# Fitting a helical minibinder to a DUF1801 protein

The target, a DUF1801 domain-containing protein from Prosthecochloris sp.: MVQSKGSVEAHMHDIQKHSFEFHDIVAGVRSLFLKTCPDLSEAVKYGGIVFLKDRELTGGIFVYKEHVSVEFSHGASFHDPDAILEGKGKYRRHIKLRGGLEEVSEKRVTVMIAQACP

The starting minibinder, 84 residues long: MEEEEEEEEEEDFKDFLKERLKKNLIEVLADPESSPEEIAVNLLLNIYYSLFPGASDEELMEFRDEIMDLFEEALEEEEEEEEQ

The site is a surface of target strands, carrying Phe62, Ser69, Glu71 and His94, bordered by loops that present Tyr46, Tyr64, Tyr91 and several basic side chains. Binder helix 3 runs across it, from target Lys65 to Tyr91. Helix 2 meets target Lys45 and Tyr46, while helix 1 reaches from target Lys65 to His11, Asp14, His18 and Gly47.

All structures and binding effects here are computed predictions, not measurements. Each mutant is made from the incumbent, the best design so far, and every substitution is in the binder.

## Helix 3 and the basic rim

Mutant 1. What follows from glutamine in place of Met61 and serine in place of Asp65?

Result: Predicted affinity is about the same, and the starting design stays. Gln61 adds hydrogen bonds to target His67, Ser69 and His94, while Ser65 gives up a salt bridge to target Arg92. The binder shifts, and its Asp69 and Glu72 pair with that arginine, but helix 1 loses contacts. Gains and losses may cancel.

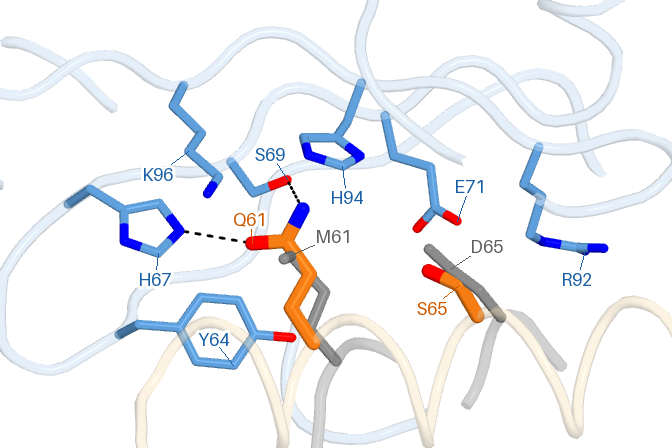
Glutamine in place of Met61 and serine in place of Asp65 near target Ser69, Arg92 and His94, with old side chains gray, new ones orange and target residues blue. These views use one predicted model apiece and draw its polar contacts as dashes; the text follows the consensus of the predictions, so the two can differ.

Mutant 2. How does the binder fare with leucine in place of Phe13, proline in place of Glu33, glutamine in place of Asn42 and leucine in place of Met68?

Result: The predicted effect is strongly negative. In the incumbent, Phe13 lies against target Tyr64 and Lys65, Glu33 pairs with target Arg55, and both Asn42 and Met68 touch target Tyr46. The mutant cannot be placed reliably, so its contacts cannot identify a culprit.

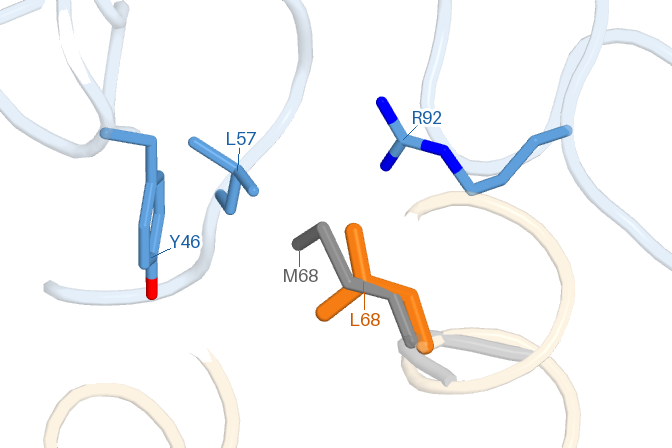
Leucine in place of Met68, beside target Tyr46, Leu57 and Arg92.

Mutant 3. What about isoleucine in place of Glu58, alanine in place of Glu72 and asparagine in place of Glu73?

Result: Little change is predicted, and the incumbent stands. The salt bridge from position 58 to target Lys96 disappears, as does the hydrogen bond from position 72 to target His74. Asn73 gains hydrogen bonds to target Lys90 and Tyr91. Either these compensate, or the lost contacts contribute little.

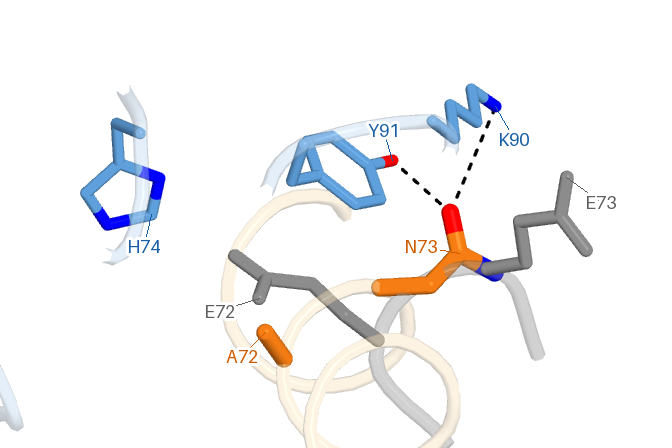
Asparagine in place of Glu73 and alanine in place of Glu72, with target His74, Lys90 and Tyr91.

Mutant 4. What does lysine in place of Glu76 do?

Result: The predicted effect is neutral, and the substitution is not kept. Glu76 forms a salt bridge with target Lys90 and a hydrogen bond with target Tyr91, whereas the new lysine only grazes that ring. Tolerance of a charge reversal suggests that these peripheral contacts are worth little, perhaps because water competes for them.

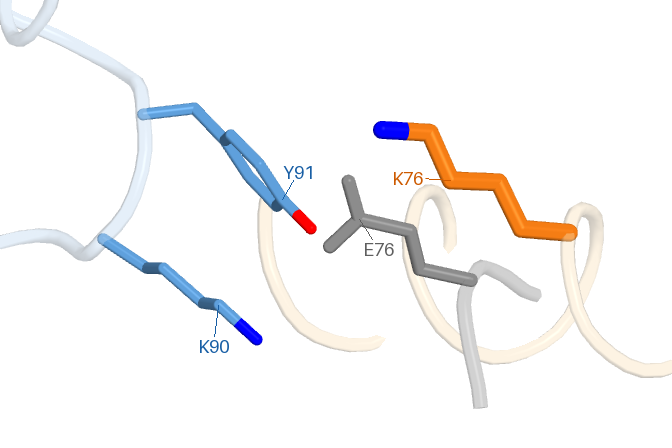
Lysine in place of Glu76, near target Lys90 and Tyr91.

Mutant 5. What comes of glutamine in place of Glu38, glutamate in place of Asp57 and arginine in place of Glu58?

Result: The combination is expected to hurt badly, and no dependable bound arrangement emerges. It removes the acidic partners of target Lys45 and Lys96 and lengthens a side chain that hydrogen-bonds to the backbone of target Lys65. Mutant 3 tolerates losing Glu58, so repulsion from the arginine or the other substitutions are likelier causes.

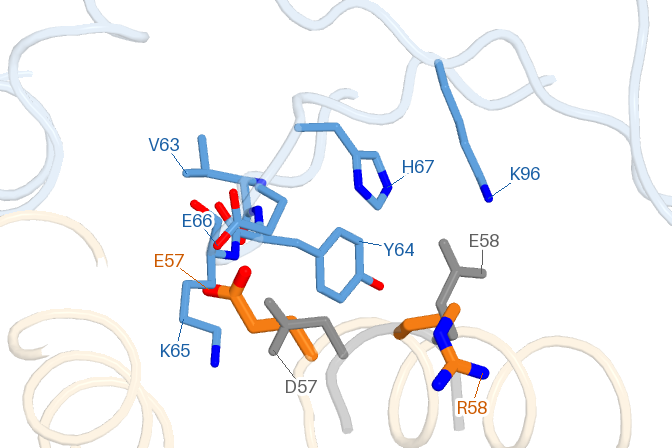
Glutamate in place of Asp57 and arginine in place of Glu58, overlaid on the incumbent's pose near target Lys65 and Lys96.

## The strand surface and its neighboring loops

Mutant 6. What happens with isoleucine in place of Val41 and glutamine in place of Met61?

Result: Predicted affinity is higher, making this the incumbent. Ile41 touches target Tyr46 as valine does. Gln61 keeps methionine's contact with target Tyr64 and His94 and adds hydrogen bonds to target His67, Ser69, Glu71 and His94. An amide plausibly suits this polar patch, but Gln61 also appears in the neutral mutant 1, and neither substitution is tested alone.

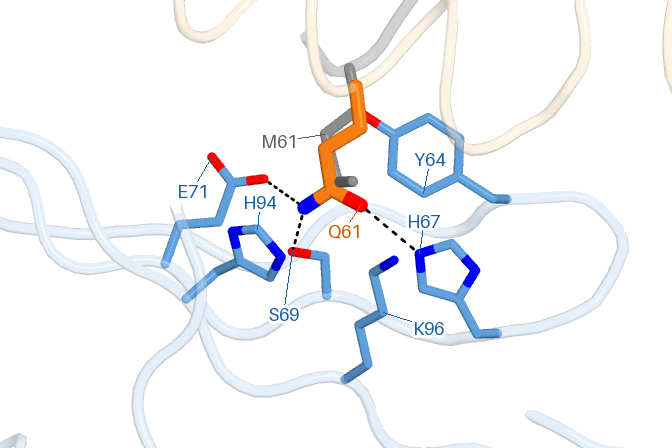
Glutamine in place of Met61, among target Tyr64, His67, Ser69, Glu71 and His94.

Mutant 7. How does the complex respond to tryptophan in place of Asp69 and phenylalanine in place of Glu73?

Result: The pair is predicted to destabilize it. Asp69 hydrogen-bonds to the backbone of target Lys90, Tyr91 and Arg92. Tryptophan rests on that loop without those bonds, and Phe73 finds no lasting partner. The loop probably prefers a small acceptor for its backbone amides, although binder Arg64 also loses its salt bridge to target Glu71.

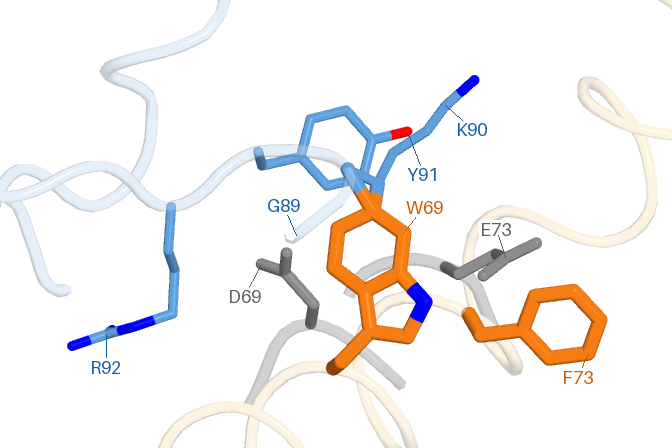
Tryptophan in place of Asp69 and phenylalanine in place of Glu73, by target Gly89 through Arg92.

## Helix 1 and the tyrosine loops

Mutant 8. What is the effect of lysine in place of Glu10 and tryptophan in place of Phe16?

Result: Predicted affinity is far lower, and the binder's placement becomes uncertain. Glu10 pairs with target Lys65, which a lysine could repel. Phe16 sits against target Asp14 and His18, where a larger ring may not fit. Either could contribute.

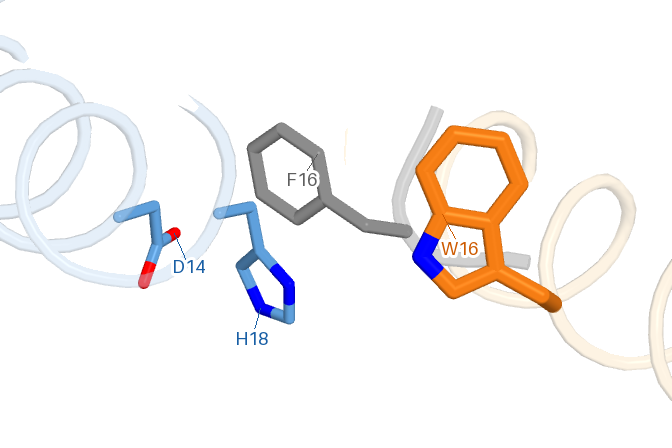
Tryptophan in place of Phe16, overlaid on the incumbent's pose beside target Asp14 and His18.

Mutant 9. What about tyrosine in place of Glu10, asparagine in place of Phe16, aspartate in place of Glu38 and isoleucine in place of Gln61?

Result: The predicted effect is negative. Asp38 preserves the salt bridge to target Lys45, but Tyr10 loses the one to target Lys65, and Asn16 no longer reaches target Asp14. Ile61 retains contact with target Tyr64 but cannot make glutamine's hydrogen bonds. The cost may be shared among these losses.

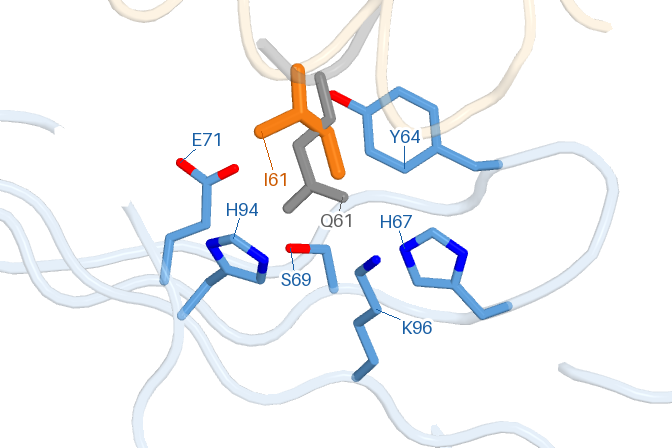
Isoleucine in place of Gln61, with target Tyr64, Ser69, Glu71 and His94.

Mutant 10. What do methionine in place of Leu45 and isoleucine in place of Glu76 bring?

Result: Together they are expected to hurt. Met45 loses leucine's contact with target Tyr46, Ile76 touches target Tyr91 without hydrogen bonding, and helix 1 loses contacts with target Tyr64 and Lys65. Since position 76 tolerates lysine, suspicion falls mainly on position 45.

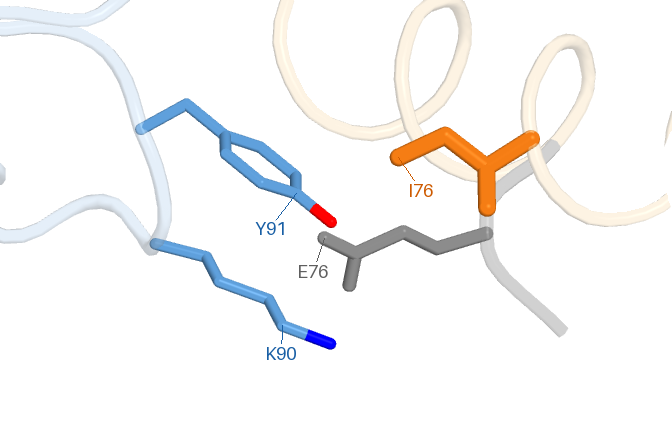
Isoleucine in place of Glu76, near target Lys90 and Tyr91.

## The middle of the site and its flanks

Mutant 11. How does the binder fare with phenylalanine in place of Gln61, leucine in place of Arg64, lysine in place of Asp65 and tyrosine in place of Glu72?

Result: This set is predicted to destabilize the complex severely, leaving no trustworthy model of it. It removes Gln61's hydrogen-bonding group and the salt bridges from Arg64 to target Glu71 and from Asp65 to target Arg92. Losing so much polar complementarity is a plausible cause.

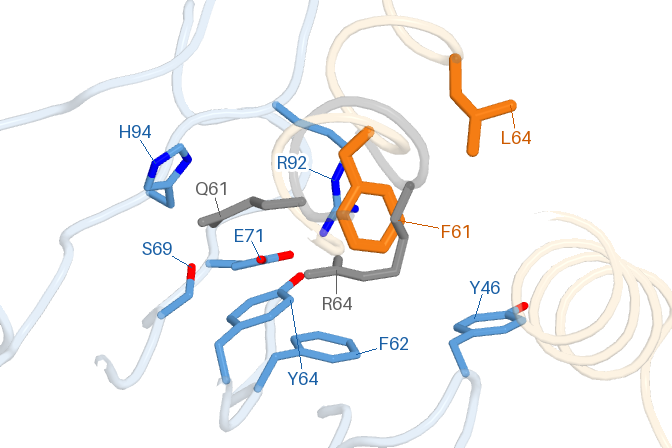
Phenylalanine in place of Gln61 and leucine in place of Arg64, overlaid on the incumbent's pose near target Phe62, Glu71 and His94.

Mutant 12. What follows from aspartate in place of Glu58, lysine in place of Arg64, methionine in place of Glu72 and glutamine in place of Glu83?

Result: The predicted effect is positive, and all four are carried forward. Asp58 and Lys64 preserve the salt bridges to target Lys96 and Glu71. Met72 trades a hydrogen bond to target His74 for packing along target Ser73, His74 and Tyr91, and removes a negative charge near target Glu56. Gln83 has no persistent contact. Relief of repulsion may help, but no substitution is isolated.

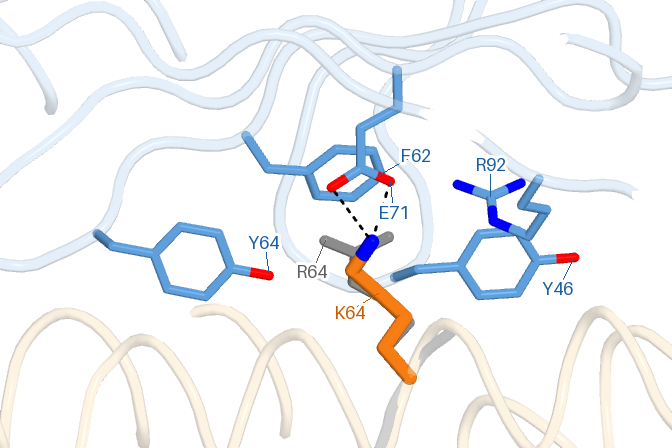
Lysine in place of Arg64, among target Phe62, Tyr64, Glu71 and Arg92.

Mutant 13. What happens with asparagine in place of Asp12, tyrosine in place of Arg20 and arginine in place of Met68?

Result: Predicted affinity is much lower, with no reliable placement. Asp12 has no regular partner to lose, but Arg20 bonds to target His11 and Asp14, and Met68 lies against target Tyr46 and Arg92. Tyrosine cannot keep the salt bridge to that aspartate, and the new arginine could repel the target's.

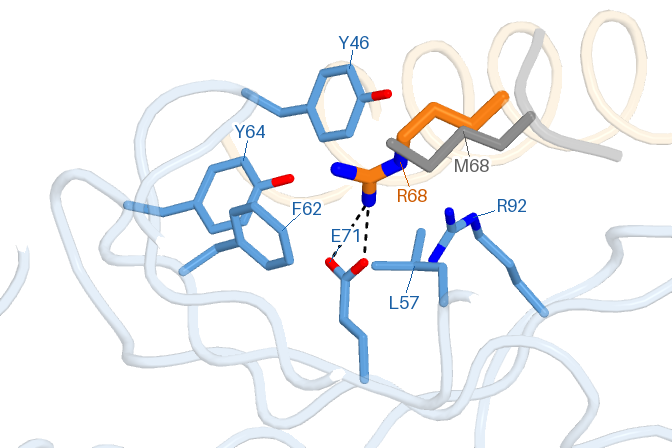
Arginine in place of Met68, near target Tyr46, Leu57 and Arg92.

Mutant 14. What does tryptophan in place of Glu10 do?

Result: It is expected to hurt. The salt bridge to target Lys65 vanishes, and tryptophan finds no steady replacement. The binder shifts, losing helix 1 contacts with target Asp14, His18 and Gly47. This lone substitution suggests that Glu10 helps position the helix, consistent with mutants 8 and 9.

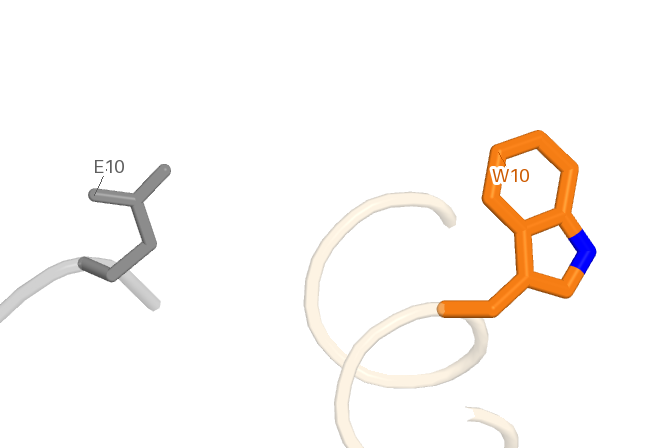
Tryptophan in place of Glu10, with the old binder overlaid on the new pose and no target residue near enough to draw.

Mutant 15. What comes of asparagine in place of Phe16, glutamate in place of Asp57, phenylalanine in place of Asp58 and leucine in place of Lys64?

Result: A large negative effect is predicted, and the bound arrangement is unresolved. Target Lys96 and Glu71 lose their charged partners, and Asp57's bonds to the backbone of target Lys65 and Glu66 may be disturbed. Asn16, Glu57 and Leu64 each appear in earlier unfavorable mutants, though never alone.

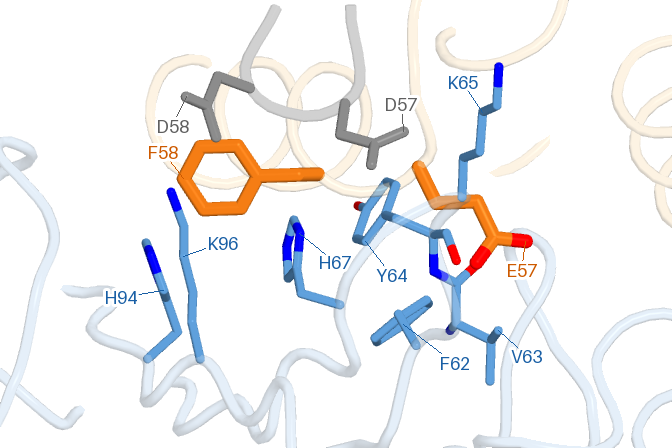
Glutamate in place of Asp57 and phenylalanine in place of Asp58, overlaid on the incumbent's pose near target Lys65, His67 and Lys96.

## Around target Tyr46 and Tyr64

Mutant 16. What is the effect of glutamine in place of Asn42?

Result: It is predicted to stabilize the complex, and this mutant becomes the incumbent. Both amides touch target Tyr46, but glutamine also hydrogen-bonds to its backbone, probably thanks to its extra reach. Binder Met68 gains contact with target Leu57, while binder Arg20 exchanges its salt bridge to target Asp14 for a bond to the backbone of target Gly47. Mutant 2's predicted loss therefore probably stems from its other substitutions or its different background.

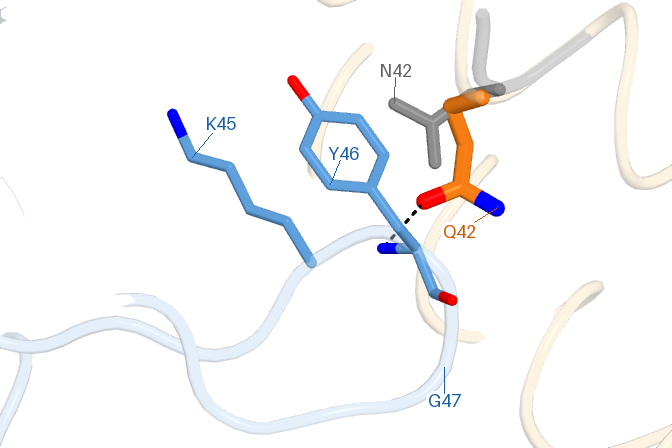
Glutamine in place of Asn42, beside target Lys45, Tyr46 and Gly47.

Mutant 17. What about tyrosine in place of Phe13, arginine in place of Leu60 and lysine in place of Leu75?

Result: The trio is expected to help and is kept. Tyr13 adds a hydrogen bond to the backbone of target Lys65. Arg60 lies against target Tyr64, which leucine only brushes, and Lys75 makes no lasting contact. Binder Gln61 loses its bond to target His67. A closer fit around the target's Tyr64 loop may explain the gain, but the credit cannot be divided.

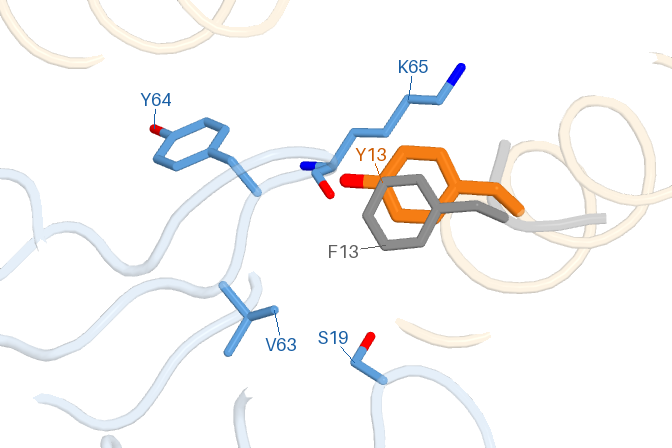
Tyrosine in place of Phe13, near target Ser19, Val63, Tyr64 and Lys65.

## The whole interface

Mutant 17 is the best design overall, combining the substitutions of mutants 6, 12, 16 and 17. Its interface is confidently modelled, and its predicted affinity is far higher than the starting design's.

Its sequence: MEEEEEEEEEEDYKDFLKERLKKNLIEVLADPESSPEEIAIQLLLNIYYSLFPGASDDERQEFKDEIMDLFMEAKEEEEEEEQQ

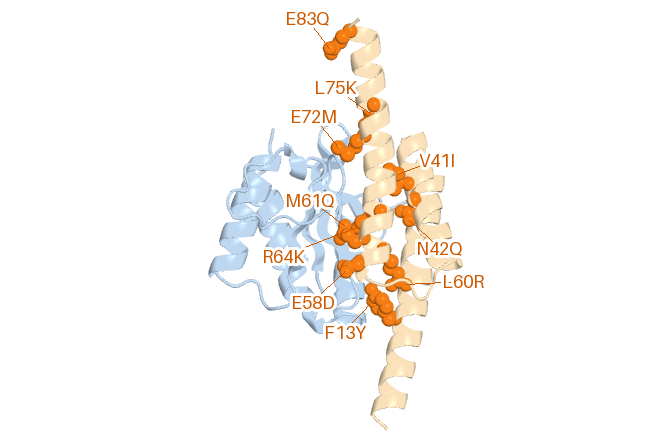
The final complex, with the target pale blue, the binder pale orange and side chains that differ from the start as orange spheres.

Against the target's strands, the predictions favor polar complementarity: an amide at binder position 61 for target Ser69 and Glu71, and a positive charge at 64 for that same glutamate. Along the loops they favor side chains that hydrogen-bond to the target's backbone, namely binder Tyr13, Gln42, Asp57 and Asp69. Nonpolar binder residues Ile41, Leu45 and Met68 surround target Tyr46, and binder Met72 covers target His74 and Tyr91. On helix 1, the favored designs keep Glu10 opposite target Lys65, along with their own Phe16 and Arg20.

The predictions argue against bulky aromatics at binder positions 10 and 69, hydrophobic replacements at 61 and 64, and positive charges at 10, 58, 65 or 68, which face basic target residues. Position 76, by contrast, tolerates a charge reversal. Only positions 10, 42 and 76 are tested singly, so the other preferences are inferences from combined substitutions and modelled contacts.